# Mutating a nanobody against an Okeania DUF4926 protein

The target is a DUF4926 domain-containing protein from an unclassified Okeania cyanobacterium, and the sequence used here may be just one domain of it. The binding site lies in its C-terminal half, across helices and their adjoining loops.

Target sequence: MPYITSIEQIGLEKGEQIGIVKSSKESIITVLETRFENVPTNIVDAVNQIDNIKSLKQLTKTAVLIDYLESFADLLPHK

Starting nanobody: QVKLEESGGGLVQAGGSLRLSCAASGSIRGILTMGWFRQAPGKEREFVADILSAVSKTYYADSVKGRFTIYRDNYKNTVYLQMNSLKPEDTAVYYCNADKLNVDYDYWGQGTQVTVSS

This is the structural model for those sequences.
């Protein structure tokens, strides 16, 4: 592998984080839709506003385990 | 801001029990987990237990499994740590911890001392 400059390494790491964020959001929404059938647009929009990887990982666990969609929605920010 | 207030610490004989409480107040919407860490003098702060918000899933450090139980009161935004079969090795300052959505740092209480005597 050729030598990577510090700027190129930062770019690769940032690209990986963007990919993780996008994949995590898609996974959360897919899980919710599979479990609850009809997920309101406001919940989808709120999940899509979350860029924090740590938060998205915890929300993925919650999406799998939660009993009611309303309880998931209560975790999300309001306008 | 999230404010965490611990209570319930104290001095207890080995084999005894204590219940710690942590009440969350302030901007508590979006708290994803609440739990407990502990730190003995000269040691690293270590994980004890946590509970996911909105569900009943709990996690425990191996050293406390079967002896400690974490649970919450949804109405009071309060998490409890029931500590049974206490050992001198459990002596530490116990800190309440919370992880909030979109916040890069955790919230911490001021700590409550637990002392287990032989």

The nanobody meets this site with its three binding loops, CDR1, CDR2 and CDR3. Numbering runs sequentially along each chain, without an antibody scheme. Every structure here, and every gain, loss or tie, is a computational estimate rather than a measurement.

All mutations are in the binder. Each variant is built on the best design so far and compared with it.

## L52→V

L52, in CDR2, rests against the target's K61. L52→V appears strongly detrimental to predicted binding, and the variant has no reliable pose. Lysine has a long hydrocarbon stem, which valine may be too short to reach. Leucine stays.

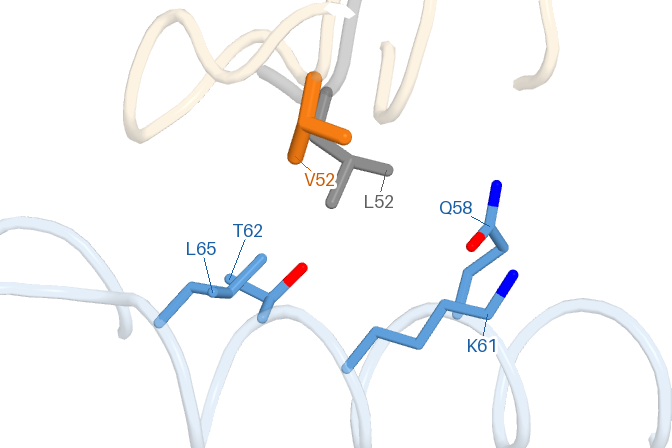
L52→V beside target Q58, K61, T62 and L65, with the old side chain gray, the new one orange and target residues blue. Dashes in these pictures mark polar contacts in a single prediction; the text follows the consensus of the predictions, so the two can differ.

## D104→Q

D104, in CDR3, hydrogen-bonds to the target's N52. Should the binder carry D104→Q, its affinity is expected to hold steady. Glutamine only grazes N52, which suggests that neither the bond nor the negative charge is essential. The mutation is set aside.

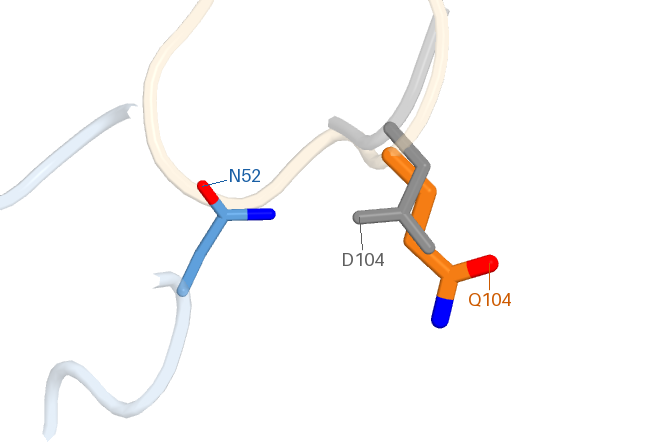
D104→Q beside target N52.

## N102→M

N102, in CDR3, hydrogen-bonds through its backbone to the target's S55. When it comes to N102→M, modelled binding gets worse, and no dependable pose emerges. Methionine has the same backbone atoms, so the side chain probably matters too, perhaps by shaping the loop. The mutation is dropped.

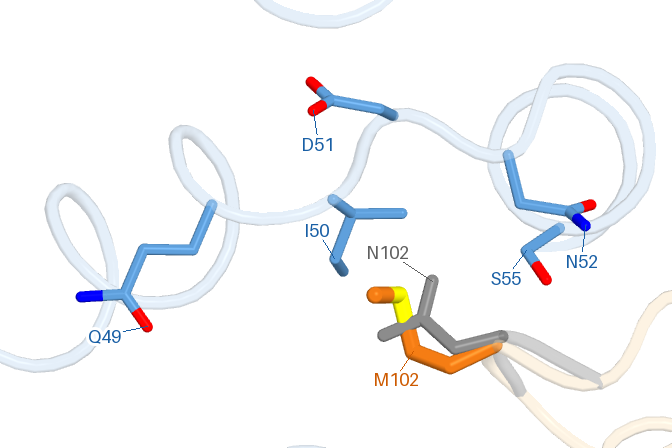
N102→M with target Q49, I50, D51, N52 and S55.

## L32→I + V55→I + D99→N

L32 in CDR1 lies against the target's S55 and Q58, V55 in CDR2 against its L65 and I66, and D99 in CDR3 against its K54. Together, these mutations appear highly detrimental in the prediction, which cannot place the binder with confidence. Two hydrophobic side chains change shape and a negative charge near a lysine disappears, but the effects cannot be separated. None is kept.

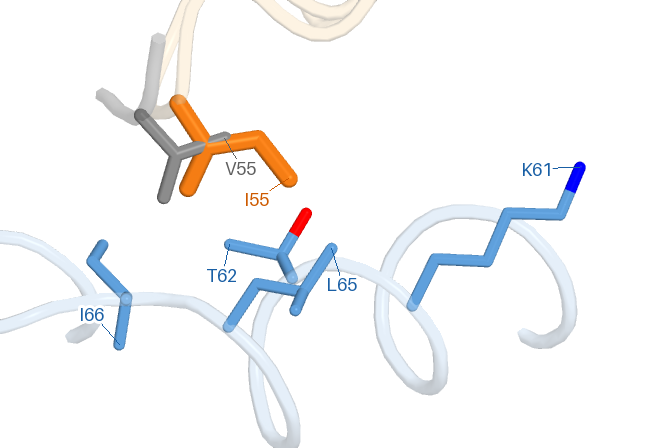
V55→I with target K61, T62, L65 and I66.

## N102→L

Here N102, with its backbone bond to target S55, gives way to a side chain of similar size. Should the binder carry N102→L, its predicted affinity falls sharply. The pose is again uncertain. Leucine resembles asparagine in outline but lacks its amide, so shape alone seems insufficient, and the variant is discarded.

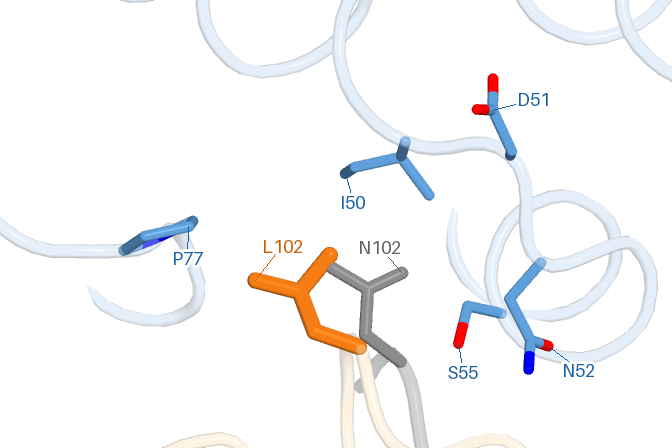
N102→L with target I50, D51, N52, S55 and P77.

## N102→T

Threonine offers a small polar replacement for N102, the CDR3 residue bonded to target S55. With N102→T, computed binding gets much worse and yields no trustworthy pose. Taken with methionine and leucine, this suggests that the loop needs asparagine's particular mix of hydrogen bonding and backbone freedom. N102 remains.

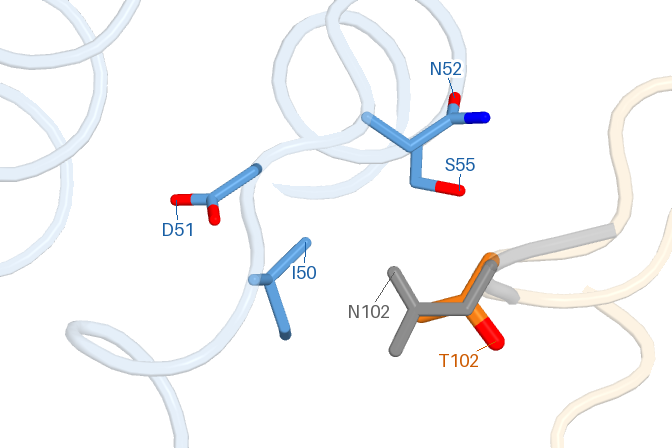
N102→T with target I50, D51, N52 and S55.

## I28→T + A54→Y + L101→K

I28 in CDR1 has no lasting target contact, A54 in CDR2 touches the target's L75, and L101 in CDR3 nestles against its I50 and P77. The combination appears very harmful to predicted binding and leaves the pose unresolved. Tyrosine could crowd the interface, and lysine would bring charge to a hydrophobic patch, but neither can be blamed individually. All three are dropped.

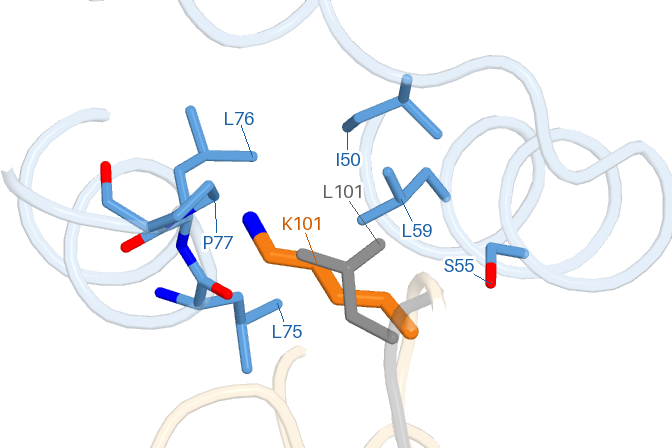
L101→K, laid onto the earlier design's pose, with target I50, S55, L59, L75, L76 and P77.

## K100→N

K100, in CDR3, only brushes the target's S55. Should the binder carry K100→N, its affinity is expected to fall steeply. No convincing pose results, and so faint a contact does not explain the loss. Lysine may support the loop itself, and it stays.

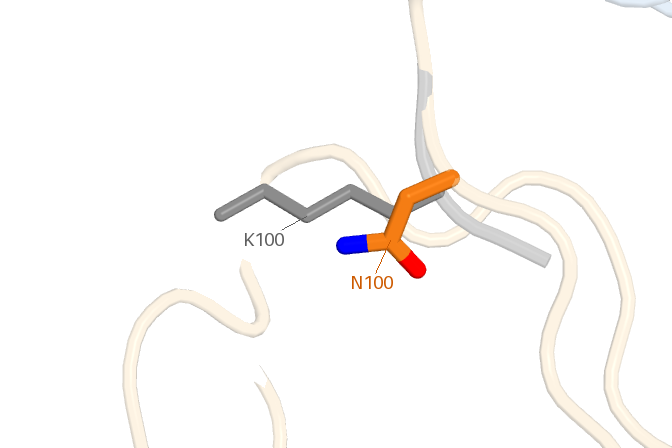
K100→N, with no target residue close enough to be drawn.

## T33→V

T33, in CDR1, leans on the target's Q58. When it comes to T33→V, predicted binding gets better. Valine keeps the same contact and nearly the same shape, with a methyl replacing the hydroxyl. A fully nonpolar side chain probably costs less to bury against glutamine's stem. This becomes the best design so far.

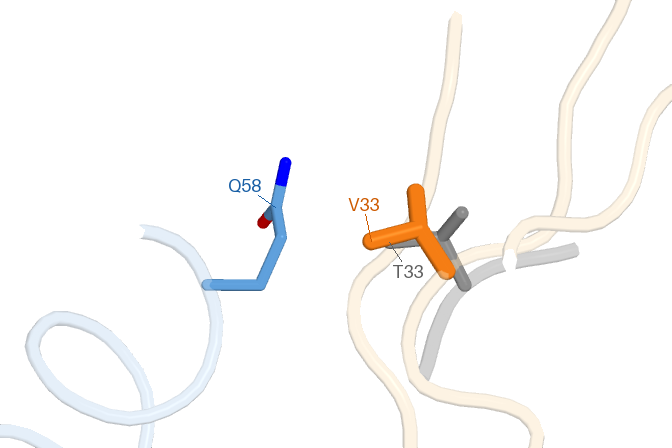
T33→V beside target Q58.

## V55→S

V55, in CDR2, covers the target's L65 and I66. V55→S appears detrimental to modelled binding. Serine hardly reaches either residue, and the lost hydrophobic cover is the likely cost. New packing elsewhere, of binder L52 and Y59 on target L65 and binder L101 on target L59, does not make up for it. Valine stays.

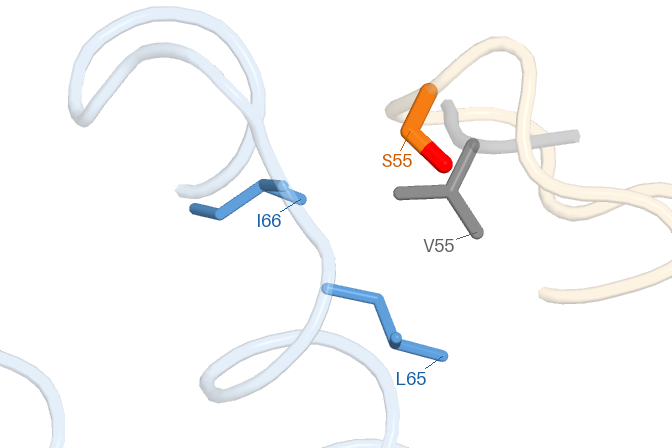
V55→S with target L65 and I66.

## L101→F

In the best design so far, L101 sits against the target's I50, L76 and P77. Should the binder carry L101→F, its computed affinity drops a long way. The pose becomes unreliable, plausibly because a broad, rigid ring cannot fit this hydrophobic recess. The mutation is dropped.

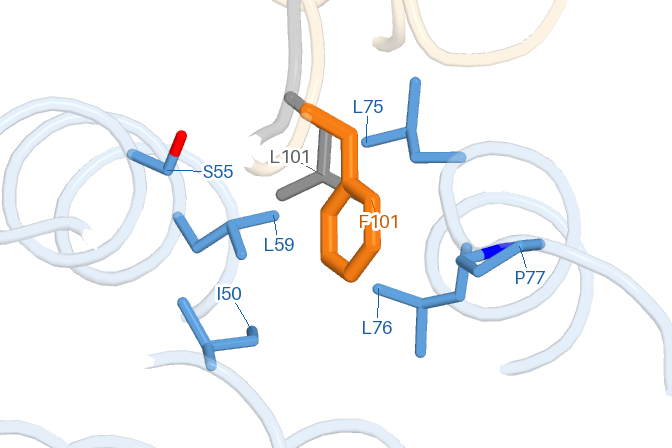
L101→F among target I50, S55, L59, L75, L76 and P77.

## V103→A

V103, in CDR3, makes only glancing contact with the target's N52. With V103→A, predicted binding stays about where it was. The alanine's backbone hydrogen-bonds to N52, but with no net benefit. The side chain seems to contribute little, and the mutation is not adopted.

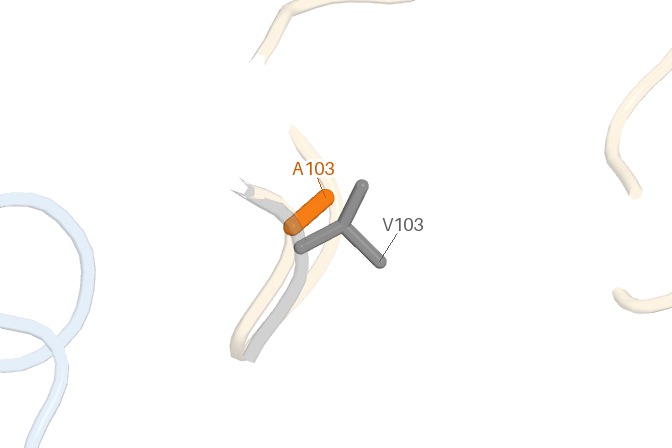
V103→A, with no target residue near enough to be shown.

## L101→I

This mutation moves the branch point of L101, which touches the target's I50, L76 and P77. L101→I appears beneficial to predicted binding. Isoleucine has the same partners, so contacts alone do not explain the gain. Branching nearer the backbone may improve the fit or steady the loop. I101 joins V33 in the best design so far.

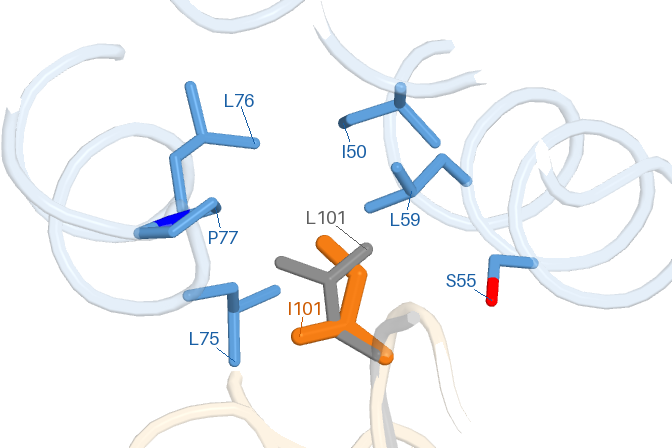
L101→I among target I50, S55, L59, L75, L76 and P77.

## Y59→S

Y59, in CDR2, just skims the target's K61. Should the binder carry Y59→S, its affinity is expected to change little. Serine makes no persistent contact, and a salt bridge between binder D99 and target K54 also disappears. Neither the ring nor that bridge seems critical. The mutation is left behind.

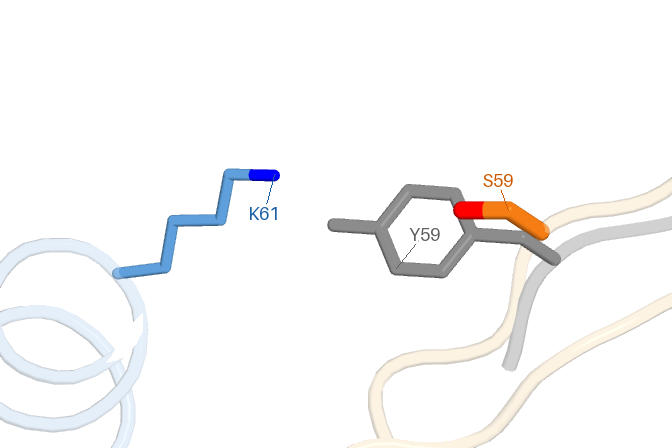
Y59→S beside target K61.

## R29→Q + I101→V + D104→Q

R29, in CDR1, hydrogen-bonds to the backbone of the target's D74 and L76 and to its H78, while also packing against D74 and H78. I101 touches target I50, L76 and P77, and D104 bonds to target N52. With all three mutations, modelled binding gets better.

Q29 preserves the hydrogen bonds without a charge, though it gives up the packing on D74. V101 still meets I50 and P77, and Q104 bonds to N52. Binder N102 now packs against target I50 and bonds to the backbone of target D51 and N52, while the salt bridge from binder D99 to target K54 is lost.

A smaller residue at 101 may let CDR3 settle closer, but no single mutation can claim the gain, and D104→Q was neutral alone in the starting design. All three carry forward.

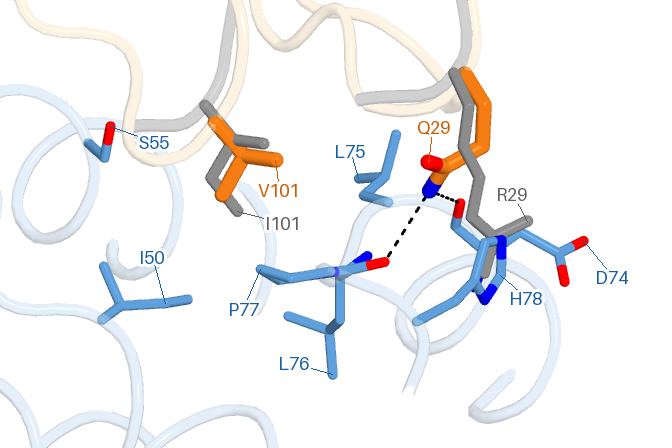
I101→V and R29→Q with target I50, S55, D74, L75, L76, P77 and H78.

## I28→T

I28, in CDR1, has no stable contact with the target. On its own, I28→T appears inconsequential for predicted binding. Threonine makes no stable contact either, which suggests that the trouble with the earlier combination came from A54→Y, L101→K or both. Isoleucine is retained.

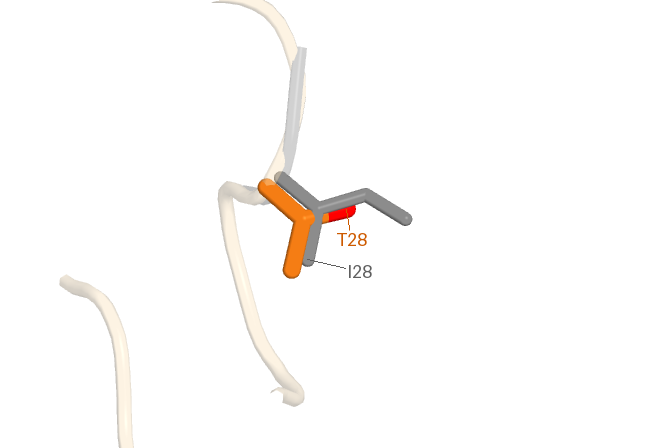
I28→T, with no target residue close enough to appear.

## V101→T

V101 lies against the target's I50 and P77. Should the binder carry V101→T, its predicted affinity falls. Threonine keeps both contacts and even adds a hydrogen bond to the backbone of target L75. That bond probably fails to repay the cost of pulling a hydroxyl out of water into a hydrophobic patch. Valine stays.

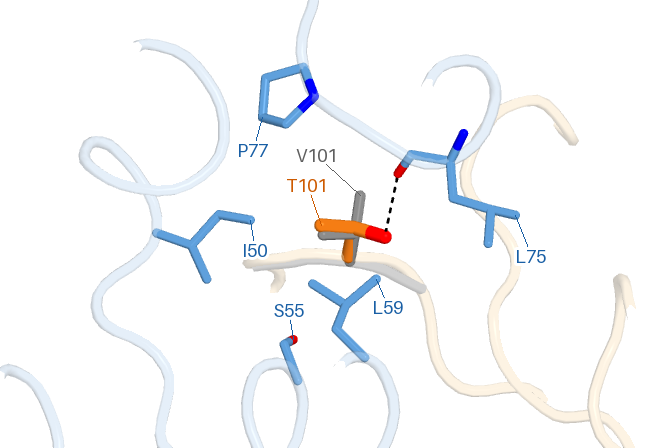
V101→T among target I50, S55, L59, L75 and P77.

## S53→T

S53, in CDR2, lightly touches the target's T62 and L75. When it comes to S53→T, computed binding stays roughly where it was. Threonine grazes only L75, while binder A54 gains packing on target L75 and binder Q104 on target N52. These shifts seem too minor to matter, and the mutation is not kept.

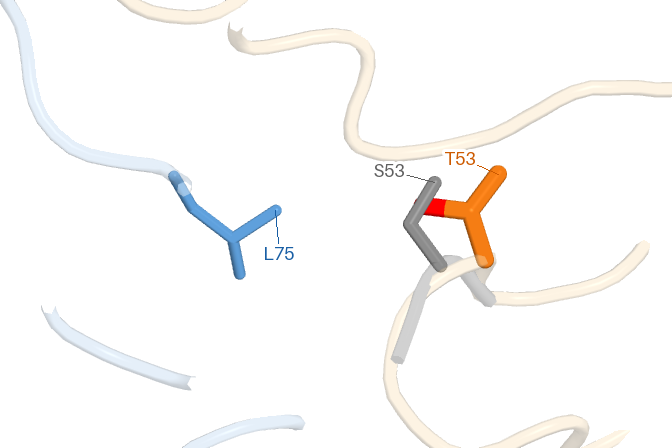
S53→T beside target L75.

## The resulting design

The best design overall differs from the start by R29→Q + T33→V + L101→V + D104→Q. It is predicted to bind far better than the starting nanobody, with a confidently modelled interface.

Final sequence: QVKLEESGGGLVQAGGSLRLSCAASGSIQGILVMGWFRQAPGKEREFVADILSAVSKTYYADSVKGRFTIYRDNYKNTVYLQMNSLKPEDTAVYYCNADKVNVQYDYWGQGTQVTVSS

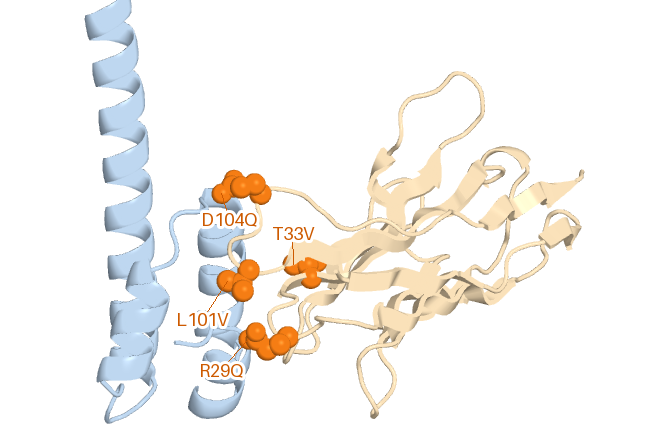
The final complex, with the target pale blue, the binder pale orange and the side chains that differ from the start as orange spheres.

## What this target wants from a binder

The predictions favor compact, nonpolar side chains at the main packing sites. Binder position 101, facing target I50 and P77, does well with isoleucine or, alongside other mutations, valine. Position 33 prefers valine to threonine against target Q58, next to binder L32. In CDR2, the models favor leucine at 52 against target K61 and valine at 55 over target L65 and I66.

Polar contacts surround this packing. Arginine or glutamine at binder position 29 can bond to target H78 and the backbone of D74 and L76. Asparagine beats every replacement tried at 102, beside target I50, D51, N52 and S55. Position 104 accepts aspartate or glutamine near target N52, and binder D106 keeps its salt bridge with target K54. The mutations tried at binder positions 28, 53, 59 and 103 make little predicted difference.

The predictions argue against an aromatic ring or a hydroxyl at 101, a shorter side chain at 52, serine at 55 and replacing N102. They also favor keeping K100, despite its slight contact. On this surface, a close hydrophobic fit appears to be worth more than an extra hydrogen bond.